# Mutating a nanobody against Roseivirga phosphoglycerate mutase

The target is phosphoglycerate mutase from an unclassified Roseivirga.

Target sequence: MKRIALLLFISALAINVNAQTDVTTFILVRHAEKSKDDPRDPSLSEEGIKRAESLNKILMQADIAALYSTPYKRTKSTVQPIADAKGLEINIYDPRSADFLKDIMEKHKGKTVVISGHSNTTPLVANLLTGSDQFKQLSEDDYSKIYMVSVSEIGKGTATILTY

Starting nanobody, numbered sequentially rather than by an antibody scheme: QVQLVESGGGLVQPGGSLRLSCAASRSNSIFPSMGWYRQAPGKERESVASHGYFGSTKYADSVKGRFTISRDNAKNTVYLQMNSLKPEDTAVYYCTTKDAVDGRLSWGQGTQVTVSS

A model of the two together, with the target as the first chain:
């Protein structure tokens, strides 16, 4: 009670600061280049393995709280170098679910998470976070995009796209 | 598997209106596209209208200006307001959803629309 009353007293001077205390960063990638070893669940190709290692180097200095992947070898392997380097587990998510982003926000509010997905689901997640339809399905040969989305409220995020 | 339940079909006079609705069985699912197809007897099924999750719409040329698609994402429900109906609009109307992962369409059982004097 007294802590809430103190926050309300201070909030008379800084109300917008409390609304913006936690920004969660979502780093979204498509799985790296795939091989042809299994038509339904291919592994990464040699190029894909090098790309996954490059992603780890790019994110080496980031304080990653969690990794998320769909349940496929190529999406898991794309973030496996980060998992190994940082001692993180790879959590499985369902891109069909409306709840997975809310669940991630509740667990990792104010932190940075990496989400590995597919040519269609990765832009869809970016659109869900930003509340827009601006991100289109990636072409089949485009493995190079990193979507960095800063979110205080799902549906109002701000995205920057990097190429690697 | 998603189940789709259409409603709102029926018999109407030329120039009349009907409003179709279709609810998906899983309210906590994301569908990148929901829409309507129709099939007249002896003809191929054709796209009528589709609605993206964030507001984009597409219409067949034959219905532009007469039909309006809308969507309530919280209920995973899509609507088709059909105005200025013509005998050529007589068909079974099927609700569709697109799967977020594999892009395949799921189909409702259909609802009959008959435009006849």
């Amino acid at each position: 009670m007294k802590r809430i009353a103190l926050l309300l007293f201070i909030s008379a001077l800084a109300i917008n600061v409390n609304a913006q205390t936690d920004v969660t960063t979502f780093i979204l990638v498509r799985h790296a280049e795939k091989s042809k070893d299994d038509p339904r669940d291919p592994s990464l190709s040699e190029e894909g393995i090098k790309r996954a290692e490059s992603l780890n180097k790019i994110l080496m200095q980031a304080d990653i709280a969690a990794l998320y992947s769909t349940p496929y070898k190529r999406t898991k392997s794309t973030v496996q170098p980060i998992a190994d380097a940082k001692g993180l587990e790879i959590n499985i998510y369902d891109p069909r679910s409306a709840d997975f982003l809310k669940d991630i926000m509740e667990k990792h509010k104010g932190k940075t998470v990496v989400i590995s997905g597919h040519s269609n689901t990765t832009p869809l997640v970016a659109n869900l976070l930003t509340g827009s339809d601006q991100f289109k399905q990636l072409s089949e040969d485009d493995y190079s995009k990193i979507y960095m989305v800063s979110v205080s409220e799902i549906g109002k995020g701000t995205a920057t796209i990097l190429t690697y | 598997q998603v189940q789709l339940v259409e409603s709102g079909g029926g018999l109407v006079q030329p120039g009349g209106s009907l409003r179709l609705s279709c609810a998906a069985s899983r309210s906590n699912s994301i569908f990148p596209s929901m829409g309507w197809y129709r099939q007249a007897p002896g003809k191929e099924r054709e796209s009528v209208a589709s609605h993206g999750y964030f507001g984009s719409t597409k219409y067949a040329d034959s219905v532009k200006g007469r039909f309006t698609i809308s969507r309530d994402n919280a209920k995973n429900t899509v609507y088709l307001q059909m105005n200025s109906l013509k005998p050529e609009d007589t068909a079974v109307y099927y609700c569709t959803t697109k799967d977020a992962v594999d892009g395949r369409l799921s189909w409702g059982q259909g609802t009959q629309v008959t435009v006849s004097s």

All structures and binding outcomes here are computed predictions, with no experimental measurements behind them.

1. Q: Would the binder mutations N28F in CDR1 and S56K in CDR2 change binding relative to the starting design? A: Yes, predicted binding is far weaker. Binder Asn28 originally makes a backbone hydrogen bond with target Ala98, while Ser56 grazes target Asp133. The variant has no reliable pose, so contacts cannot show which mutation is responsible. Neither is kept.

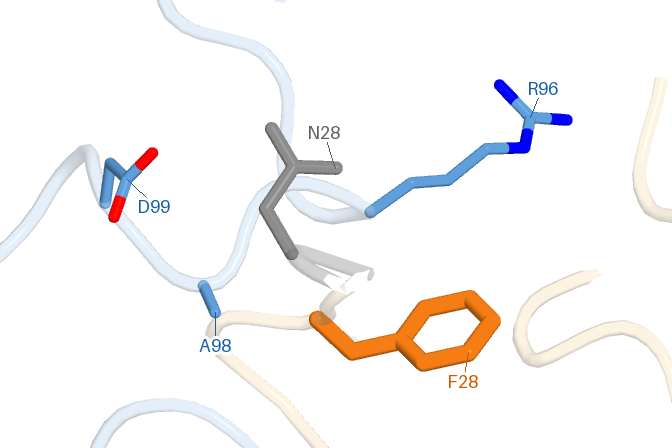
N28F overlaid on the earlier pose near target Arg96, Ala98 and Asp99, with the old side chain gray, the new one orange and target residues blue. The close-ups each come from a single predicted structure, whose polar contacts are dashed; only those that persist from model to model count as bonds in the text.

2. Q: With P32K in CDR1 and V101I in CDR3, does the nanobody bind the target better or worse than the starting design? A: Worse, by prediction. Binder Pro32 lightly touches target Leu124, and Val101 rests against target Pro95 and Arg96. A charged lysine may suit the leucine's surroundings poorly, but the variant cannot be placed with confidence. The starting design stays.

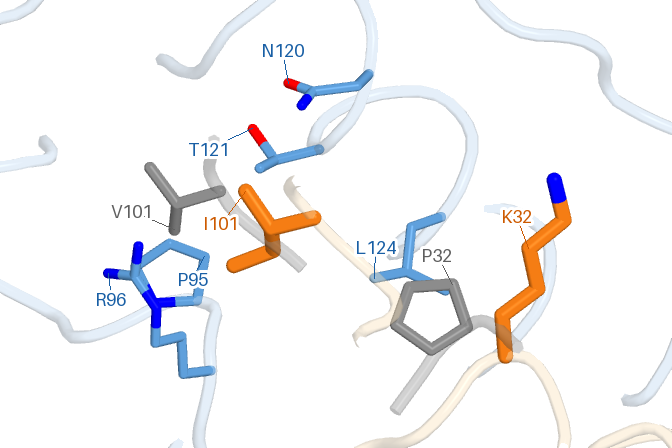
V101I and P32K with target Pro95, Arg96, Asn120 and Leu124.

3. Q: True or false: S29Y in CDR1 strengthens binding. A: True, modelled binding improves. Binder Ser29 only brushes target Arg96 and Ala98, whereas tyrosine packs against Arg96. An aromatic ring offers a broad surface to arginine's long side chain and flat, charged tip, which plausibly explains the gain. S29Y is carried forward.

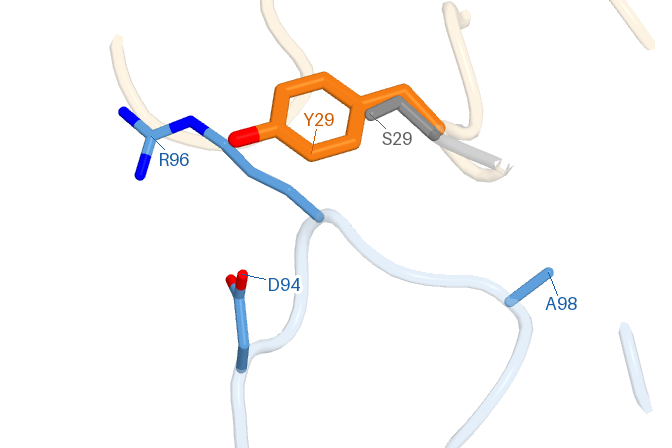
S29Y with target Asp94, Arg96 and Ala98.

4. Q: Is the variant with Y29E in CDR1 and D102Q in CDR3 an improvement or a regression over the best design so far? A: A large predicted regression. Binder Glu29 still lies against target Arg96, and residue 102 shifts its faint contact from Arg96 to target Asn120. Binder Asn28 loses its bond to target Ala98, and binder Asp99 stops packing against Arg96. New contacts with target Leu124 and Asp133 apparently cannot compensate, and both mutations are dropped.

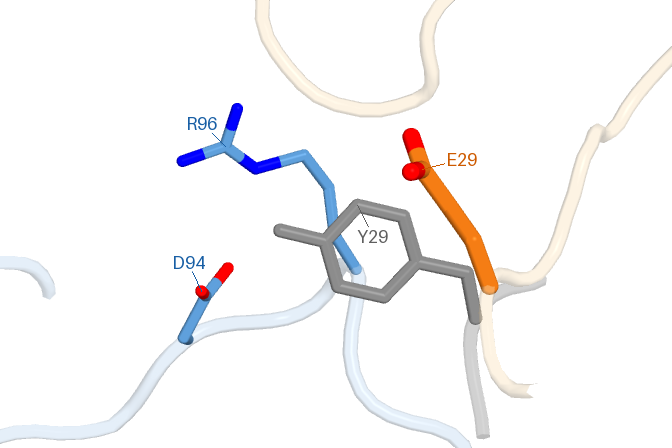
Y29E with target Asp94 and Arg96.

5. Q: True or false: a variant with N28Q in CDR1 and D99E in CDR3 would outperform the best design so far. A: False, it is expected to bind far more weakly. Binder residue 28 trades its hydrogen bond with target Ala98 for one to Ser97. Binder Glu99 loses the salt bridge and packing that aspartate has with target Arg96, although Tyr29 gains a hydrogen bond there. Each mutation lengthens a side chain by one carbon, suggesting that reach matters as well as chemistry. Neither is kept.

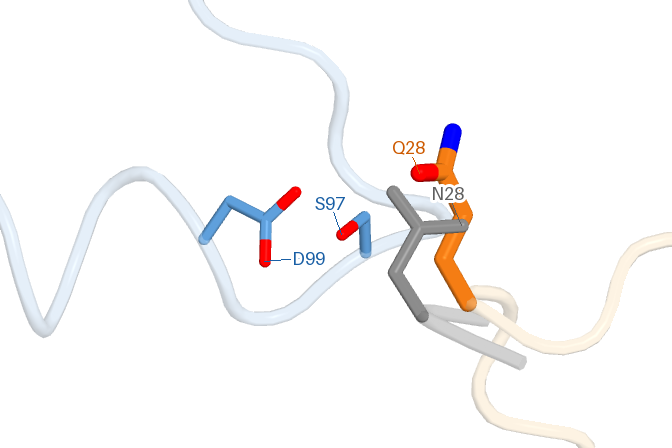
N28Q with target Ser97 and Asp99.

6. Q: Would I30E in CDR1 and F54N in CDR2 change binding relative to the best design so far? A: Yes, computed binding is much weaker. Binder Ile30 and Phe54 both lean on target Leu124 and Leu128, a hydrophobic patch on a helix. Polar replacements probably cover it poorly, though no dependable pose emerges to confirm this. The pair is discarded.

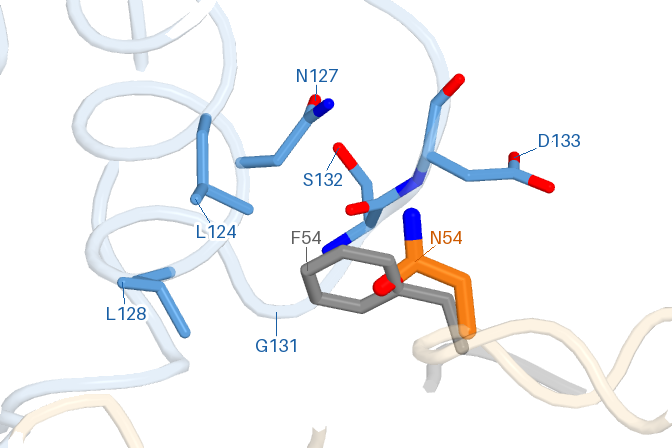
F54N overlaid on the earlier pose near target Leu124, Asn127, Leu128 and Asp133.

7. Q: Do G52S and F54L, both in CDR2, leave the nanobody binding more or less tightly than the best design so far? A: More tightly, according to the prediction. Binder Gly52 has no consistent target contact, whereas serine, which brings a hydroxyl, hydrogen-bonds to target Asp133. Binder Leu54 keeps the packing against target Asn127, Leu128, Ser132 and Asp133, exchanging Leu124 for Gly131. Binder Ile30 also leaves Leu124 and meets target Ser97. Either mutation could supply the gain, and both are carried forward.

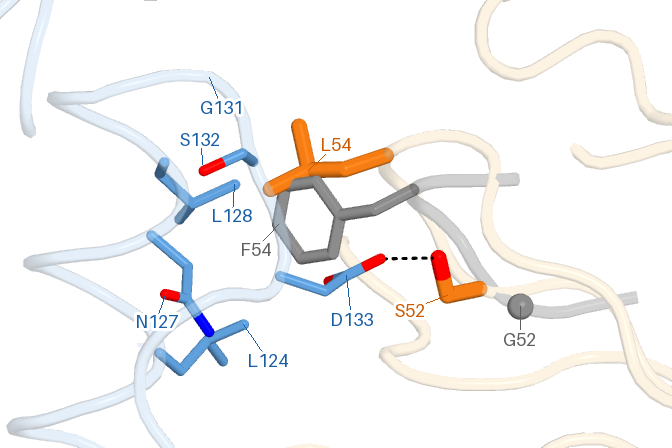
F54L and G52S with target Leu124, Asn127, Leu128 and Asp133.

8. Q: Is the variant with Y29I in CDR1 and Y53L in CDR2 an improvement or a regression over the best design so far? A: A regression in modelled binding. Binder Ile29 only skims target Arg96, where tyrosine packs. Binder Leu53 still reaches target Leu128, but Ile30 and Leu54 lose it. These losses seem to outweigh new contacts from binder Ile30 to Arg96 and from Ser56 to target Asp133. Both tyrosines stay.

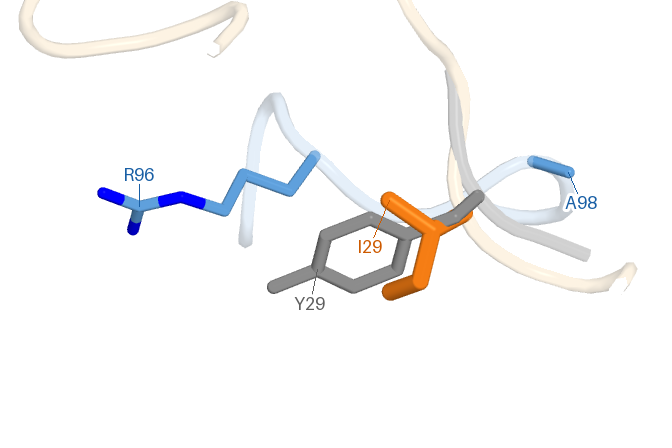
Y29I with target Arg96 and Ala98.

9. Q: True or false: a variant with I30A in CDR1 and D102W in CDR3 would outperform the best design so far. A: False, its predicted binding falls far short. Binder Ile30 sits against target Ser97, Ala98 and Leu128, while Asp102 hardly meets target Arg96. Alanine may leave a gap, or tryptophan may crowd the interface; without a trustworthy pose, the cause remains open. Neither is kept.

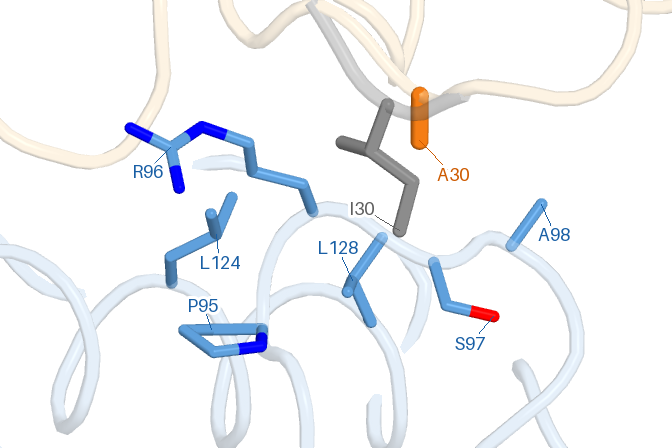
I30A overlaid on the earlier pose near target Arg96, Ser97, Ala98 and Leu128.

10. Q: Would Y53V in CDR2 and D99Y in CDR3 change binding relative to the best design so far? A: Yes, binding is expected to be far weaker. Binder Tyr53 contacts target Leu128, and binder Asp99 forms a salt bridge with target Arg96. Valine has less reach and tyrosine lacks the negative charge, so either could hurt, but the variant's pose is uncertain. Both are dropped.

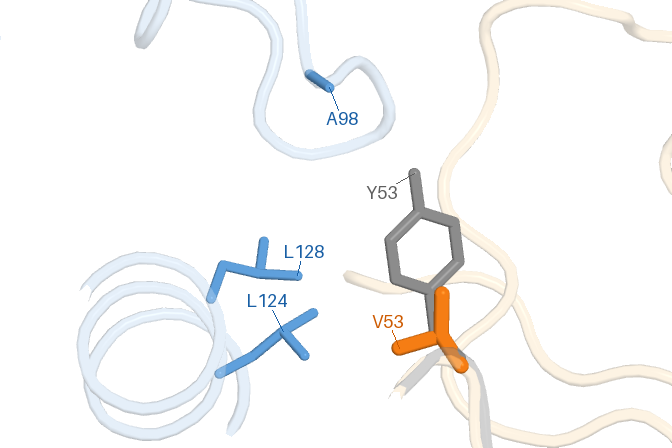
Y53V with target Ala98, Leu124 and Leu128.

11. Q: Does a variant with I30L in CDR1 and V101L in CDR3 bind the target better or worse than the best design so far? A: Better, as computed. Binder Leu30 retains the backbone bond with target Arg96 and the packing against Ala98 and Leu128, though not Ser97. Binder Leu101, longer than valine, reaches target Tyr72 as well as Pro95 and Arg96. Elsewhere, binder Ser56 settles against target Asp133, and Ala100 loses its backbone bond to target Asn120. Both mutations are carried forward.

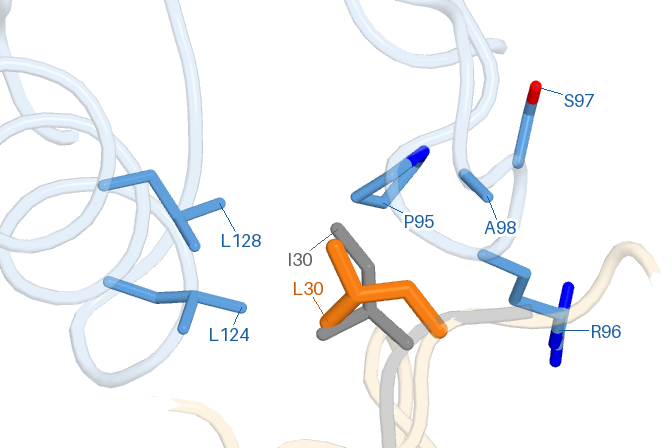
I30L with target Arg96, Ser97, Ala98 and Leu128.

12. Q: True or false: P32V in CDR1 together with L54K in CDR2 strengthens binding. A: False; predicted binding gets much weaker. Binder Pro32 now rests on target Leu124, and Leu54 lies where that helix gives way to a loop. Losing proline's rigidity or placing a charge near target Leu128 could be costly, but no reliable pose distinguishes these explanations. Neither mutation is kept.

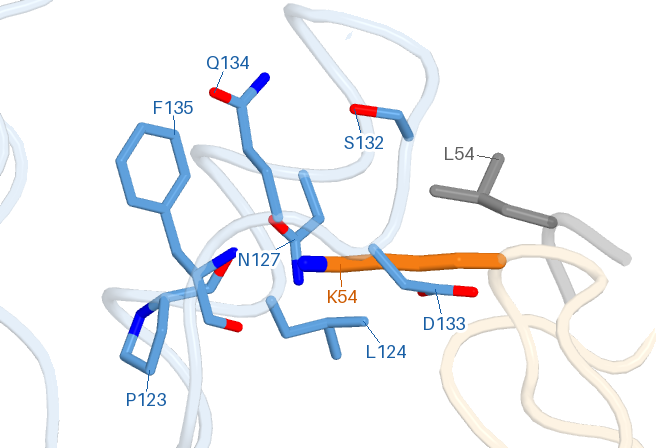
L54K overlaid on the earlier pose near target Leu124, Asn127, Ser132 and Asp133.

13. Q: Is the variant with L101N and D102H, both in CDR3, an improvement or a regression over the best design so far? A: A large regression in computed binding. Binder Asp102 only grazes target Arg96 and Asn120, whereas Leu101 nestles against target Tyr72, Pro95 and Arg96. Polar asparagine probably matches that surface poorly, although the pose is unresolved and histidine may contribute. The pair is discarded.

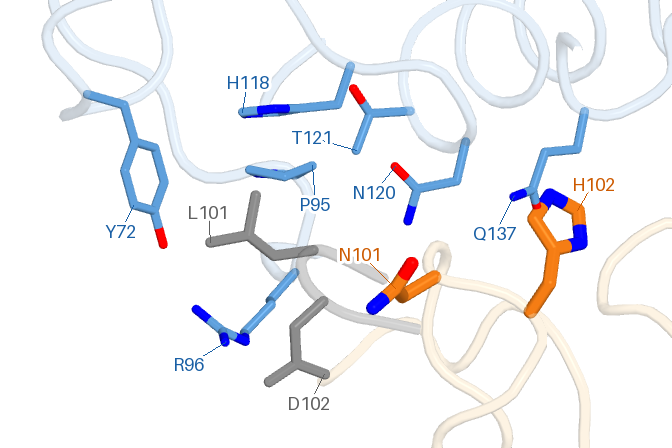
L101N and D102H overlaid on the earlier pose near target Tyr72, Pro95, Arg96 and Asn120.

14. Q: True or false: a variant with L54Q and G55H in CDR2 would outperform the best design so far. A: False, it is predicted to underperform by a wide margin. Binder Gln54 keeps leucine's packing partners and adds hydrogen bonds to target Ser132 and Asp133, while Tyr29 gains one to target Arg96. Binder His55 loses only glycine's faint touch on Asp133. The contacts do not explain the result; burying a polar amide or losing glycine's backbone freedom might. Both mutations are dropped.

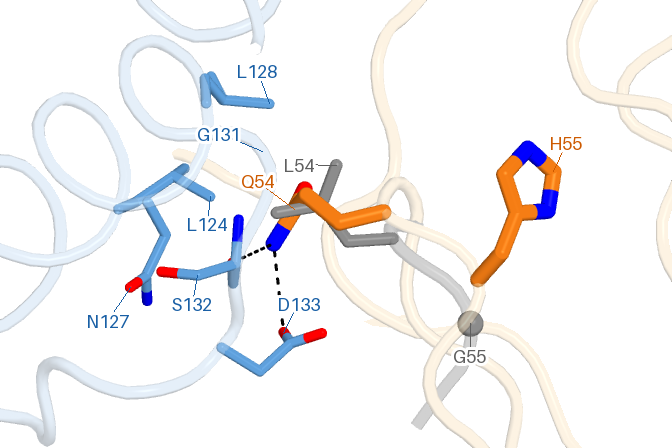
L54Q and G55H with target Asn127, Leu128, Ser132 and Asp133.

15. Q: Would L30G in CDR1 change binding relative to the best design so far? A: Yes, modelled binding is far weaker. Glycine removes the side chain that contacts target Ala98 and Leu128, and may loosen the backbone that bonds to target Arg96. No convincing pose remains, but this single mutation ties the loss to binder position 30. Leucine stays.

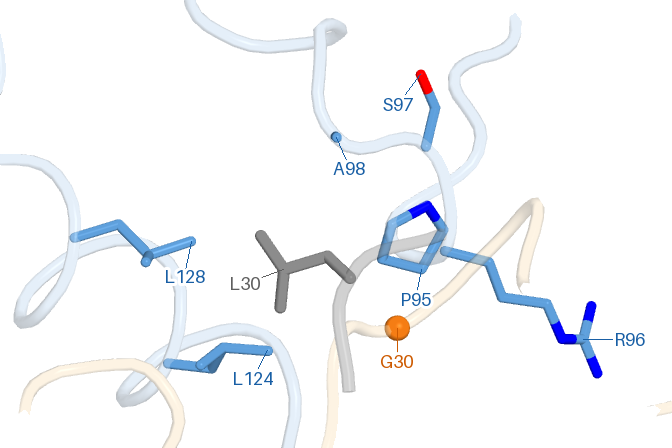
L30G overlaid on the earlier pose near target Arg96, Ala98 and Leu128.

16. Q: With P32D in CDR1 and S56D in CDR2, does the nanobody hold the target better or worse than the best design so far? A: Far worse, by prediction. Binder Pro32 contacts target Leu124, and Ser56 hydrogen-bonds to target Asp133. The mutations would put one negative charge beside a hydrophobic residue and another beside a like charge. Both seem unfavorable, though the variant cannot be reliably placed. Neither is kept.

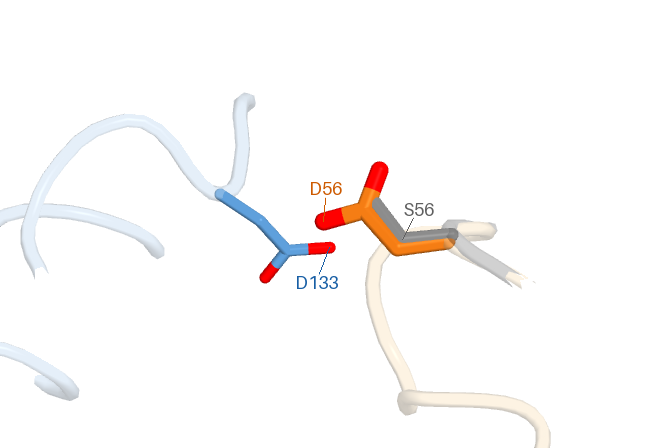
S56D overlaid on the earlier pose near target Asp133.

17. Q: True or false: L30W in CDR1 together with S56H in CDR2 strengthens binding. A: False; expected binding gets weaker. Binder Trp30 keeps leucine's contacts, adding packing against target Arg96 and a hydrogen bond to the Pro95 backbone. However, binder His56 touches target Asp133 without serine's hydrogen bond, and Leu54 loses target Leu128. The bulkier residues may disturb the fit of CDR2. Both are dropped.

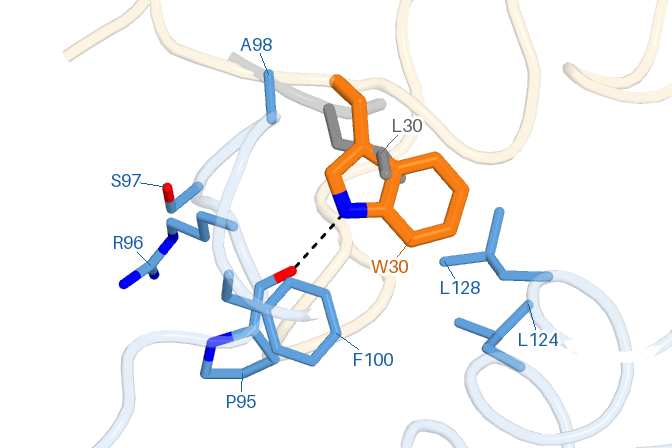
L30W with target Pro95, Arg96, Ala98 and Leu128.

18. Q: Is the L101V variant, in CDR3, an improvement or a regression over the best design so far? A: A predicted regression. Returning to valine preserves contact with target Pro95, Arg96 and Asn120 but gives up Tyr72. Binder Ala100 regains its backbone bond to Asn120, which suggests that leucine's extra reach is worth more than that bond. Leucine stays.

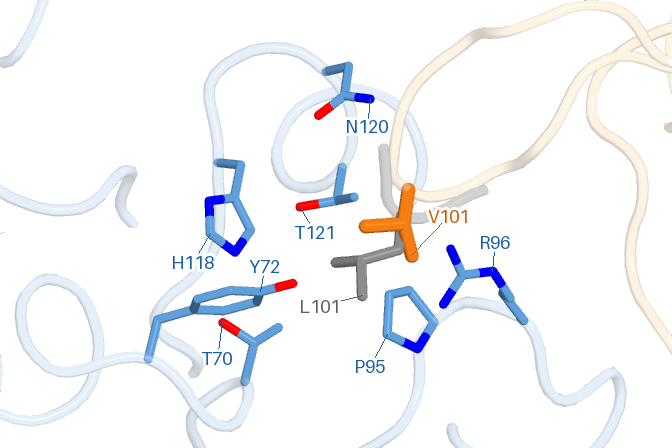
L101V with target Tyr72, Pro95, Arg96 and Asn120.

The best design overall carries S29Y, I30L, G52S, F54L and V101L. Its interface is modelled with confidence, and it is predicted to bind far better than the starting nanobody.

Final sequence: QVQLVESGGGLVQPGGSLRLSCAASRSNYLFPSMGWYRQAPGKERESVASHSYLGSTKYADSVKGRFTISRDNAKNTVYLQMNSLKPEDTAVYYCTTKDALDGRLSWGQGTQVTVSS

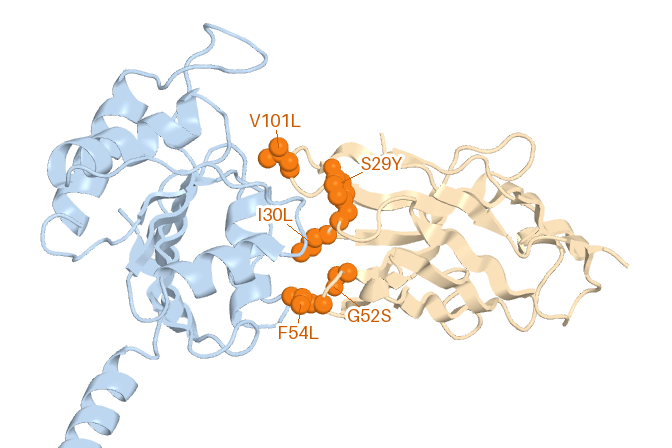
The whole final complex, with the target pale blue, the binder pale orange and side chains that differ from the start as orange spheres.

Against this target, the predictions favor an aromatic tyrosine at binder position 29 beside target Arg96, a medium-sized hydrophobic side chain at 30 against target Ala98 and Leu128, and a leucine at 101 that reaches target Tyr72. Single mutations support the importance of all three positions.

The remaining preferences come from paired mutations and are less certain. They favor binder Pro32, Tyr53 and Leu54 over the target's Leu124 and Leu128 patch, binder Asp99 for the salt bridge to Arg96, and small hydrogen-bonding serines at 52 and 56 beside target Asp133. They also favor keeping binder Asn28, whose backbone bonds to target Ala98.

The predictions discourage tiny residues at binder position 30, polar or charged replacements at 30, 32, 54 and 101, and bulky or charged ones at 56. Extra hydrogen bonds alone do not ensure better predicted binding.